Side-chain swaps in a minibinder against a bacterial S1 peptidase

The starting design is a 67-residue minibinder that rests mainly on surface loops of its target, peptidase S1 from Alphaproteobacteria, of which the sequence here may be a single domain. All structures and binding effects described below are predicted by computation and have not been measured in the laboratory.

Target sequence: MGRTAGGSTAAAQSGPDWSRPARYGDISLSSGFRSDPRRVSVVSGGRNRASDTASGCRGWVATAPDVQLTYQAGSVLPLILSVDSTSDTTLLVNDPNGRWHCDDDGGNDGLNPALTFSEPLSGVYDIWIGSYRQGENAQATLSISELYSE

Starting design: QFGDEGDVPRMSLDEAEYHYEKFLIFRAKMRYEARLNGMSASERRRAALVERILAAIAARIERLERQ

Predicted structure:
């Protein structure tokens, strides 16, 4: 006798959904990882308004995460997630405790979004690279680093 | 991978040299930011940990080079 787990799967969820497979892949890193920064090429944007999911967050993001990072933290080094693009982008992250974090630098030209976790949790980070403007899709690079921000 | 100072005794020479350089870079960044903005109590504690880690790795490298 199967009850539908959660029951919520009967209606399509709108908004960013960390339970979906990441569009540009999964990355597993442990503190001290080599090839720092680790970079992932993505296309920004999506149909979902970030502020509908996380108050105070801006931008338009896909339903599925763009990148899923499984990170094992160390005792000292931070985890720094940042985005490099010639277009205006935003960064939205769901951390291992399910908390939302975001950055967009107010949409200012020349400023790249970045989030620094000074005492990072170990676990799964679901990461979206959004567009500041609705309908915009631009080449972007996610940088995962313990030293550098883009 | 580096979790904490307890990982140092298990490092190969290649691992120890990589981590040493990475922590040197991190320390330089911390010192630069400290010159601009000062240090909080938590940042001072983190800086002290970095010094201990660097010392432990240096000792590990020295030991491995004697083998």
């Amino acid at each position: 006798m199967g009850r539908t787990a959660g029951g919520s799967t009967a209606a399509a969820q709108s908004g960013p959904d960390w339970s979906r497979p990441a569009r540009y892949g999964d990355i597993s890193l442990s503190s001290g990882f080599r090839s720092d920064p680790r970079r992932v090429s993505v296309v920004s944007g999506g149909r979902n308004r970030a502020s509908d999911t996380a108050s105070g967050c801006r931008g338009w993001v896909a339903t599925a995460p763009d990148v899923q990072l499984t990170y094992q933290a160390g005792s000292v080094l931070p985890l720094i997630l940042s985005v490099d693009s010639t277009s205006d982008t935003t960064l939205l992250v769901n951390d291992p405790n399910g908390r939302w974090h975001c950055d967009d630098d107010g949409g200012n030209d020349g400023l790249n979004p970045a989030l620094t976790f000074s005492e990072p949790l170990s676990g799964v980070y679901d990461i979206w690279i959004g567009s500041y403007r609705q309908g915009e899709n631009a080449q972007a690079t996610l940088s995962i680093s313990e030293l550098y921000s883009e | 991978q580096f979790g904490d100072e307890g990982d140092v005794p298990r490092m190969s020479l290649d691992e120890a040299e990589y981590h040493y350089e990475k922590f040197l870079i991190f320390r330089a960044k911390m010192r630069y930011e400290a010159r601009l903005n000062g240090m909080s109590a938590s940042e001072r504690r983190r800086a002290a940990l970095v010094e201990r880690i660097l010392a432990a790795i240096a000792a590990r490298i020295e030991r491995l080079e004697r083998q």

The binder's N-terminal loop lies along the target, with Gln1 against target Ser30 and the backbones of Phe2 and Gly3 hydrogen-bonded to target Ser31 and Ser75. On the binder's second helix, Asp14, Tyr18 and His19 meet the target stretch from Gly32 to Arg34, while Lys22 forms salt bridges with target Asp36 and Glu146. Further along, Phe23, Ile25, Phe26 and Lys29 cover a nonpolar patch made of the target's Val76, Leu77, Pro78, Leu147 and Tyr148. From the third helix, Arg46, Leu49 and Ile53 gather around target Val76, and Arg46 also reaches target Ser118 and Glu119. Each new design makes swaps in the binder and is compared with the best design so far.

The first design, Phe2Tyr/Ile25Val, comes out behind the start in the prediction. Phe2 hydrogen-bonds to target Ser31 through its backbone, whereas the tyrosine only grazes Ser31 and Gly32. The smaller Val25 still lies against target Leu147, so the visible loss is in the N-terminal loop.

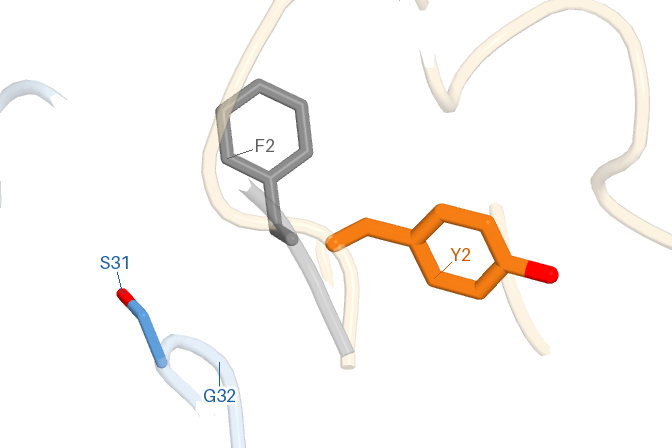
Phe2Tyr near target Ser31 and Gly32, with the old side chain in gray, the new one in orange and target residues in blue. Here and below, any dashes link polar atoms that lie close in one sampled model; some don't hold up in repeat predictions, and the text doesn't count them.

Phe2Tyr alone also falls behind in the prediction. The hydrogen bonding to target Ser31 is lost again, although tyrosine has the same backbone atoms as phenylalanine. The added hydroxyl may shift how the loop settles, so that a side-chain change costs a backbone interaction.

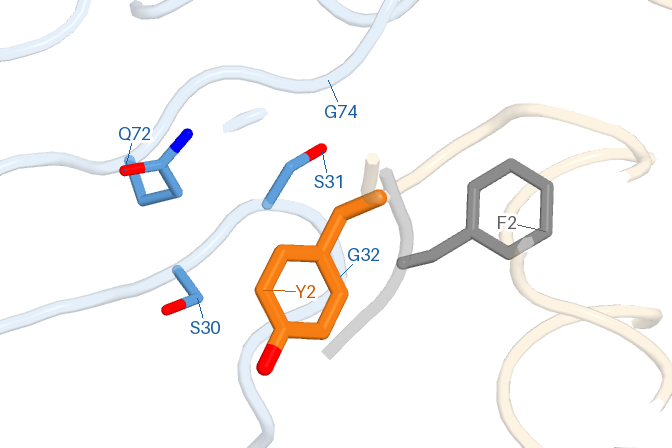
Phe2Tyr with target Ser30, Ser31, Gly32, Gln72 and Gly74.

With Phe2Tyr/Val50Gly, the prediction puts the design far behind. Val50 only brushes target Val76 in the starting design, and the variant has no reliable bound pose from which to read new contacts. The drop exceeds that of Phe2Tyr alone, but this pairing cannot show what the glycine does by itself.

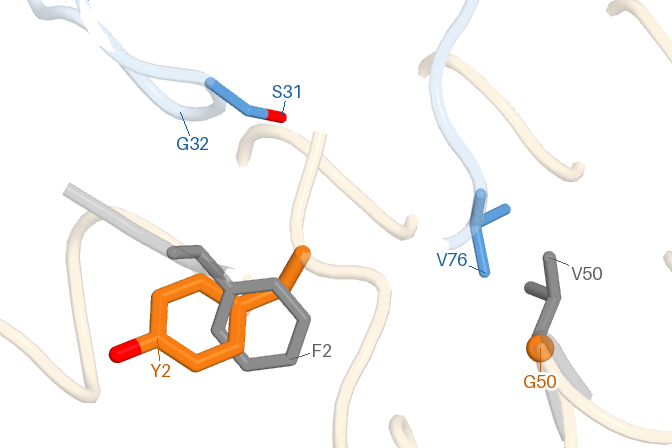
Phe2Tyr/Val50Gly laid onto the earlier design's pose, with target Ser31, Gly32 and Val76.

His19Gln/Tyr32Glu comes out ahead in the prediction and becomes the best design so far. His19 simply rests against target Gly32, while the glutamine hydrogen-bonds to its backbone. A flexible amide plausibly suits a glycine, whose backbone has no side chain to screen it. The binder's position 32 makes no lasting target contact as either tyrosine or glutamate. Neither swap is tested alone, so the credit stays with the pair, and both are carried forward.

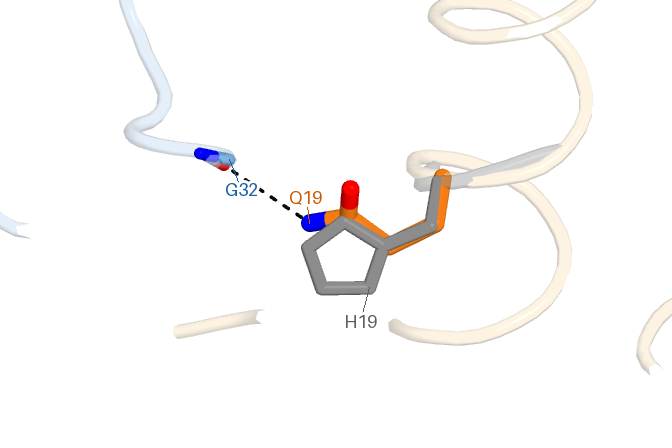
His19Gln beside target Gly32.

Ile53Leu leaves the prediction about level, and the swap is not kept. The isoleucine touches target Val76, but its differently branched isomer has no steady contact. Meanwhile the binder's N-terminal loop shifts, with Gly3 bonding to target Ser31 in place of Ser75 and Asp4 meeting Gly74 and Ser75. Either the contact at position 53 is minor or these gains offset it.

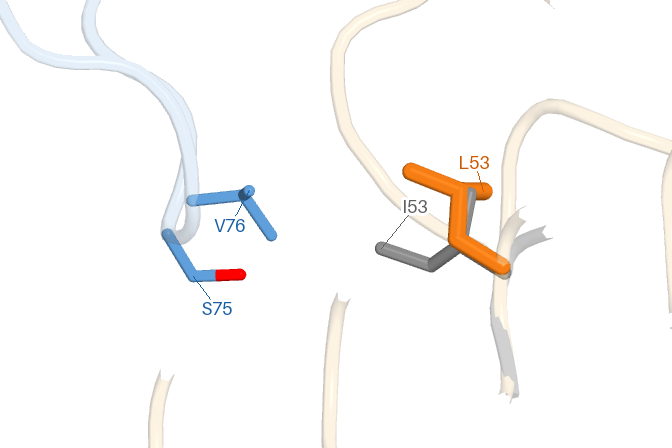
Ile53Leu with target Ser75 and Val76.

Tyr18Glu/Lys29Ser lands far behind in the prediction. Tyr18 lies against target Phe33 and Arg34 and hydrogen-bonds to the Phe33 backbone. The glutamate gives up Phe33 and forms a salt bridge with Arg34, while the binder's Asp14 loses its own. Serine appears too short to reach target Leu147 and Tyr148, which Lys29 covers. The new charge pair evidently does not repay these combined losses.

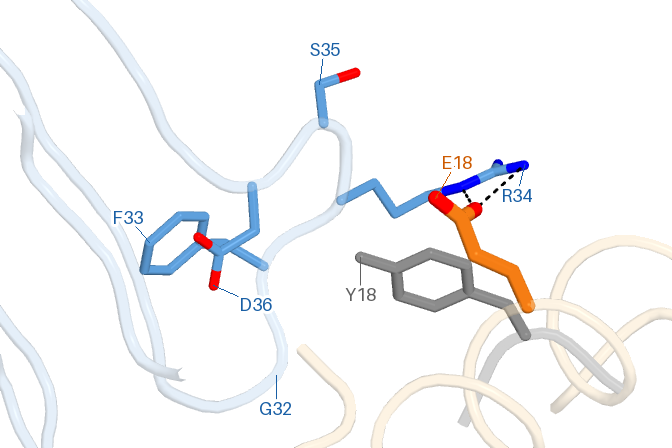
Tyr18Glu with the target stretch from Gly32 to Asp36.

The prediction also places Lys22Glu/Phe23His far behind. No dependable pose emerges, so only the old contacts offer an explanation. Lys22 sits by the acidic Asp36 and Glu146 of the target, which would probably repel a glutamate. Phe23 covers target Val76 and Leu77, a greasy surface less suited to polar histidine. Either swap could be responsible.

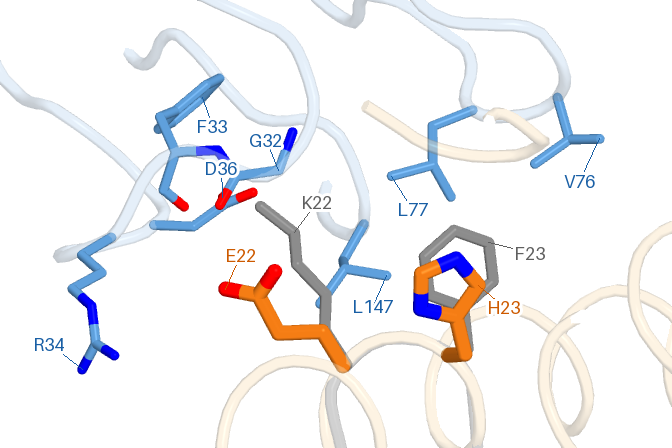
Lys22Glu/Phe23His laid onto the earlier design's pose, with target residues including Asp36, Val76 and Leu77.

Lys22Arg finishes roughly even with the best design so far in the prediction, and lysine stays. Arginine keeps the salt bridges to target Asp36 and Glu146 but lacks the lysine's hydrogen bond to the Phe33 backbone. This suggests that the positive charge matters more than the exact group carrying it.

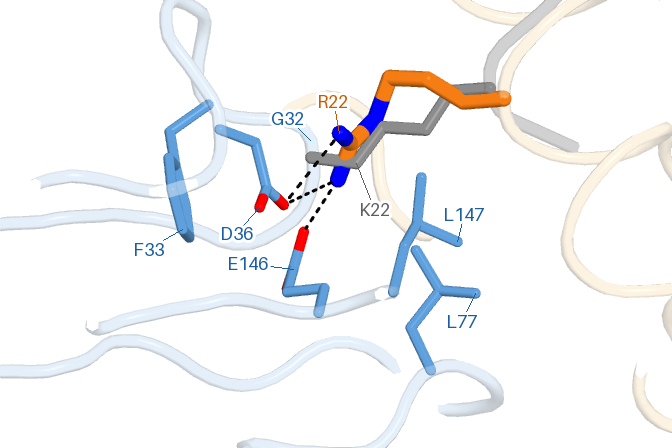
Lys22Arg with target Gly32, Phe33, Asp36, Leu77, Glu146 and Leu147.

Asp14Leu/Glu15Gly drops far behind in the prediction. In the best design so far, both acidic residues form salt bridges with target Arg34, and their replacements hardly reach it. Leaving that arginine without its acidic partners is a likely cause, though glycine may also loosen the helix.

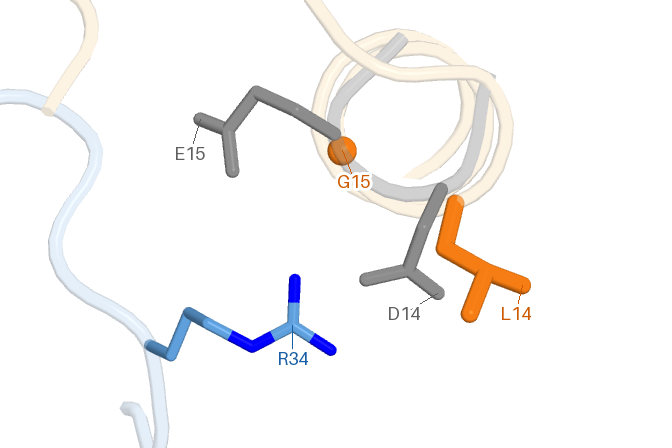
Asp14Leu/Glu15Gly near target Arg34.

For Lys29Phe the prediction is essentially unchanged, and the swap is not adopted. The ring lies against target Leu147 and Tyr148 as the lysine does, although the hydrogen bond to the Leu147 backbone disappears. Position 29 therefore seems to need enough reach to cover these residues more than it needs a charge.

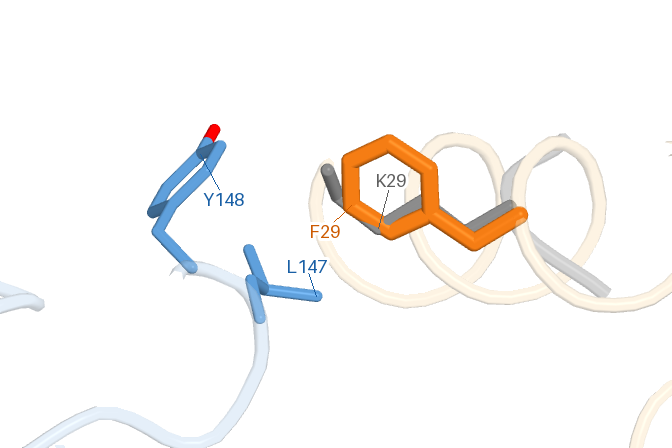
Lys29Phe with target Leu147 and Tyr148.

Asp4Lys/Phe26His comes out behind in the prediction. Asp4 only skims target Ser75, and the lysine settles against Gly74. Phe26 spans target Leu77, Pro78 and Leu147, whereas histidine loses Leu147. A smaller, more polar ring is a plausible handicap on this nonpolar patch, but its effect cannot be separated from that of Lys4.

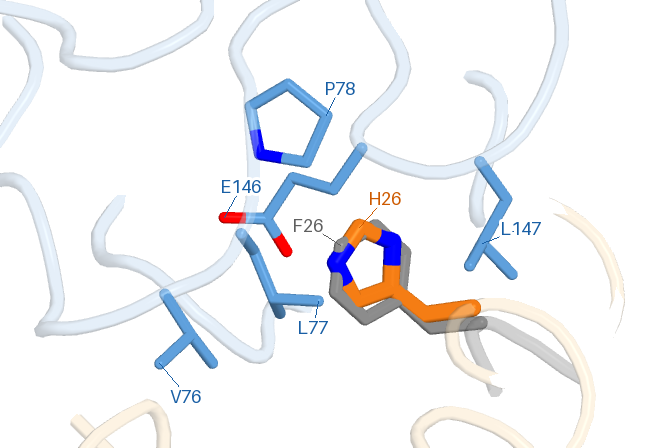
Phe26His with target Val76, Leu77, Pro78, Glu146 and Leu147.

The single swap Glu15Met leaves the design far behind in the prediction. Uncharged methionine cannot replace the glutamate's salt bridge to target Arg34, and no trustworthy pose is found. Because Asp14 is still present, the result suggests that the neighbouring acid cannot stand in for Glu15.

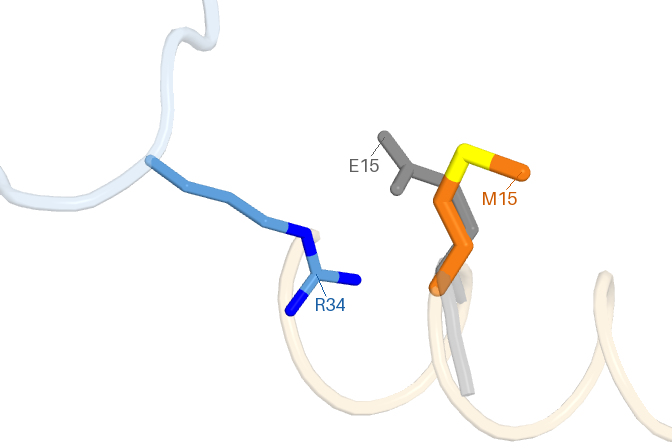
Glu15Met laid onto the earlier design's pose, with target Arg34.

Lys22Phe likewise trails far behind in the prediction. The ring fills the site, touching target Asp36, Leu77, Glu146 and Leu147, but the salt bridges and the hydrogen bond to Phe33 are gone. The binder's Tyr18 also loses its hold on Phe33. Since arginine is tolerated here, the likely problem is a nonpolar group set against carboxylates with no charge to balance them.

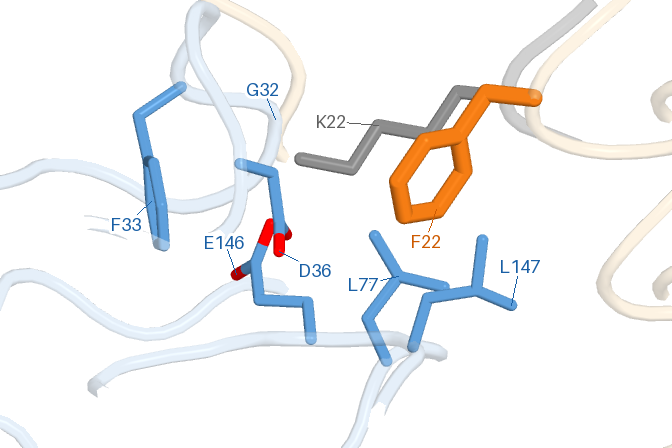
Lys22Phe with target Gly32, Phe33, Asp36, Leu77, Glu146 and Leu147.

Tyr18Arg/Gln19Trp ends up behind in the prediction. Arg18 trades the tyrosine's contacts with target Phe33 for a hydrogen bond to the Gly32 backbone, and brings its positive charge close to target Arg34. Trp19 leans on target Ser31 and Gly32 without the glutamine's hydrogen bond, and the binder's N-terminal loop changes its backbone pairing. Charge repulsion and the bulky tryptophan may both contribute.

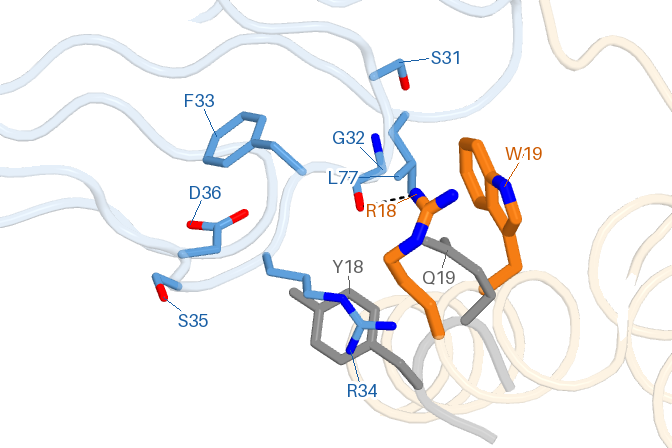
Tyr18Arg/Gln19Trp with target Ser31 through Asp36 and Leu77.

Val50Gly, made on the design carrying Gln19 and Glu32, comes out ahead in the prediction and becomes the best design so far. In this background the valine presses on target Val76, which the glycine scarcely touches. The binder's Phe26 gains contact with Val76, while Arg46 loses its packing there and its salt bridge to target Glu119. Removing the side chain may let the helices settle differently, but the contacts do not clearly explain the gain. The same swap fared poorly alongside Phe2Tyr on the starting design, so its value may depend on the surrounding sequence.

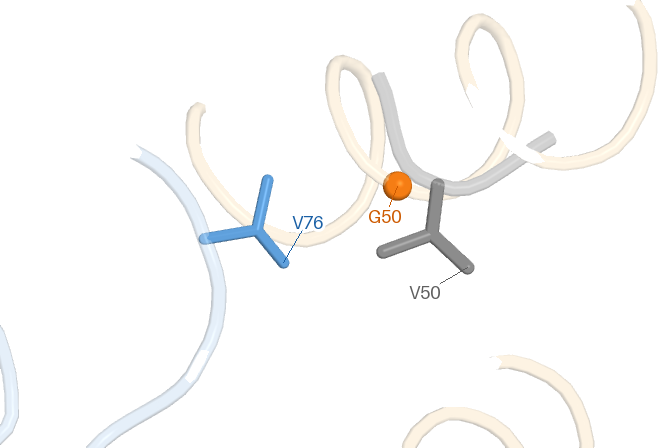
Val50Gly beside target Val76.

In the prediction, Tyr18Ala/Phe26Ile falls far behind this new reference. Alanine still touches target Arg34 but loses the tyrosine's packing and hydrogen bond at Phe33. Ile26 keeps target Leu77 and Pro78 and picks up Leu147, but leaves Val76, as does the binder's Leu49. Removing both aromatic rings probably thins the interface, though their shares cannot be separated.

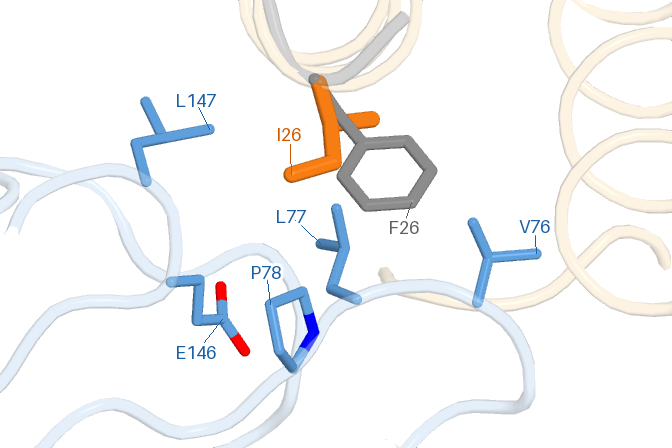
Phe26Ile with target Val76, Leu77, Pro78, Glu146 and Leu147.

The best design overall carries His19Gln/Tyr32Glu/Val50Gly. It comes out ahead of the start in the prediction, and its interface is modelled with confidence.

Final design: QFGDEGDVPRMSLDEAEYQYEKFLIFRAKMREEARLNGMSASERRRAALGERILAAIAARIERLERQ

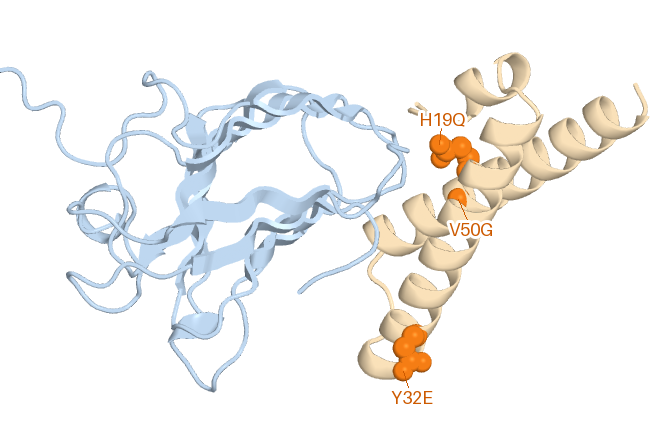
The whole final complex, with the target in pale blue, the binder in pale orange and side chains that differ from the start as orange spheres.

Against this target, the predictions favor matched charges beside a well-covered nonpolar patch. Binder position 22 needs a positive side chain, lysine or arginine, facing target Asp36 and Glu146. Acids at binder positions 14 and 15 suit target Arg34. The evidence is more direct for Glu15, even though only Asp14 shows the salt bridge in the final model. Tyr18 against target Phe33, and Phe23 and Phe26 over target Val76 and Leu77, are best retained, although each was replaced only alongside another swap. Position 29 accepts lysine or phenylalanine against target Leu147 and Tyr148.

The predictions also favor phenylalanine at binder position 2, where the backbone pairs with target Ser31, and glutamine at 19 beside target Gly32, introduced together with the binder's Glu32. Glycine is preferred at 50 in that background. The changes to avoid are tyrosine at 2, loss of the charge at 15 or 22, and, less certainly, a positive charge at 18 or smaller, more polar side chains over the nonpolar patch.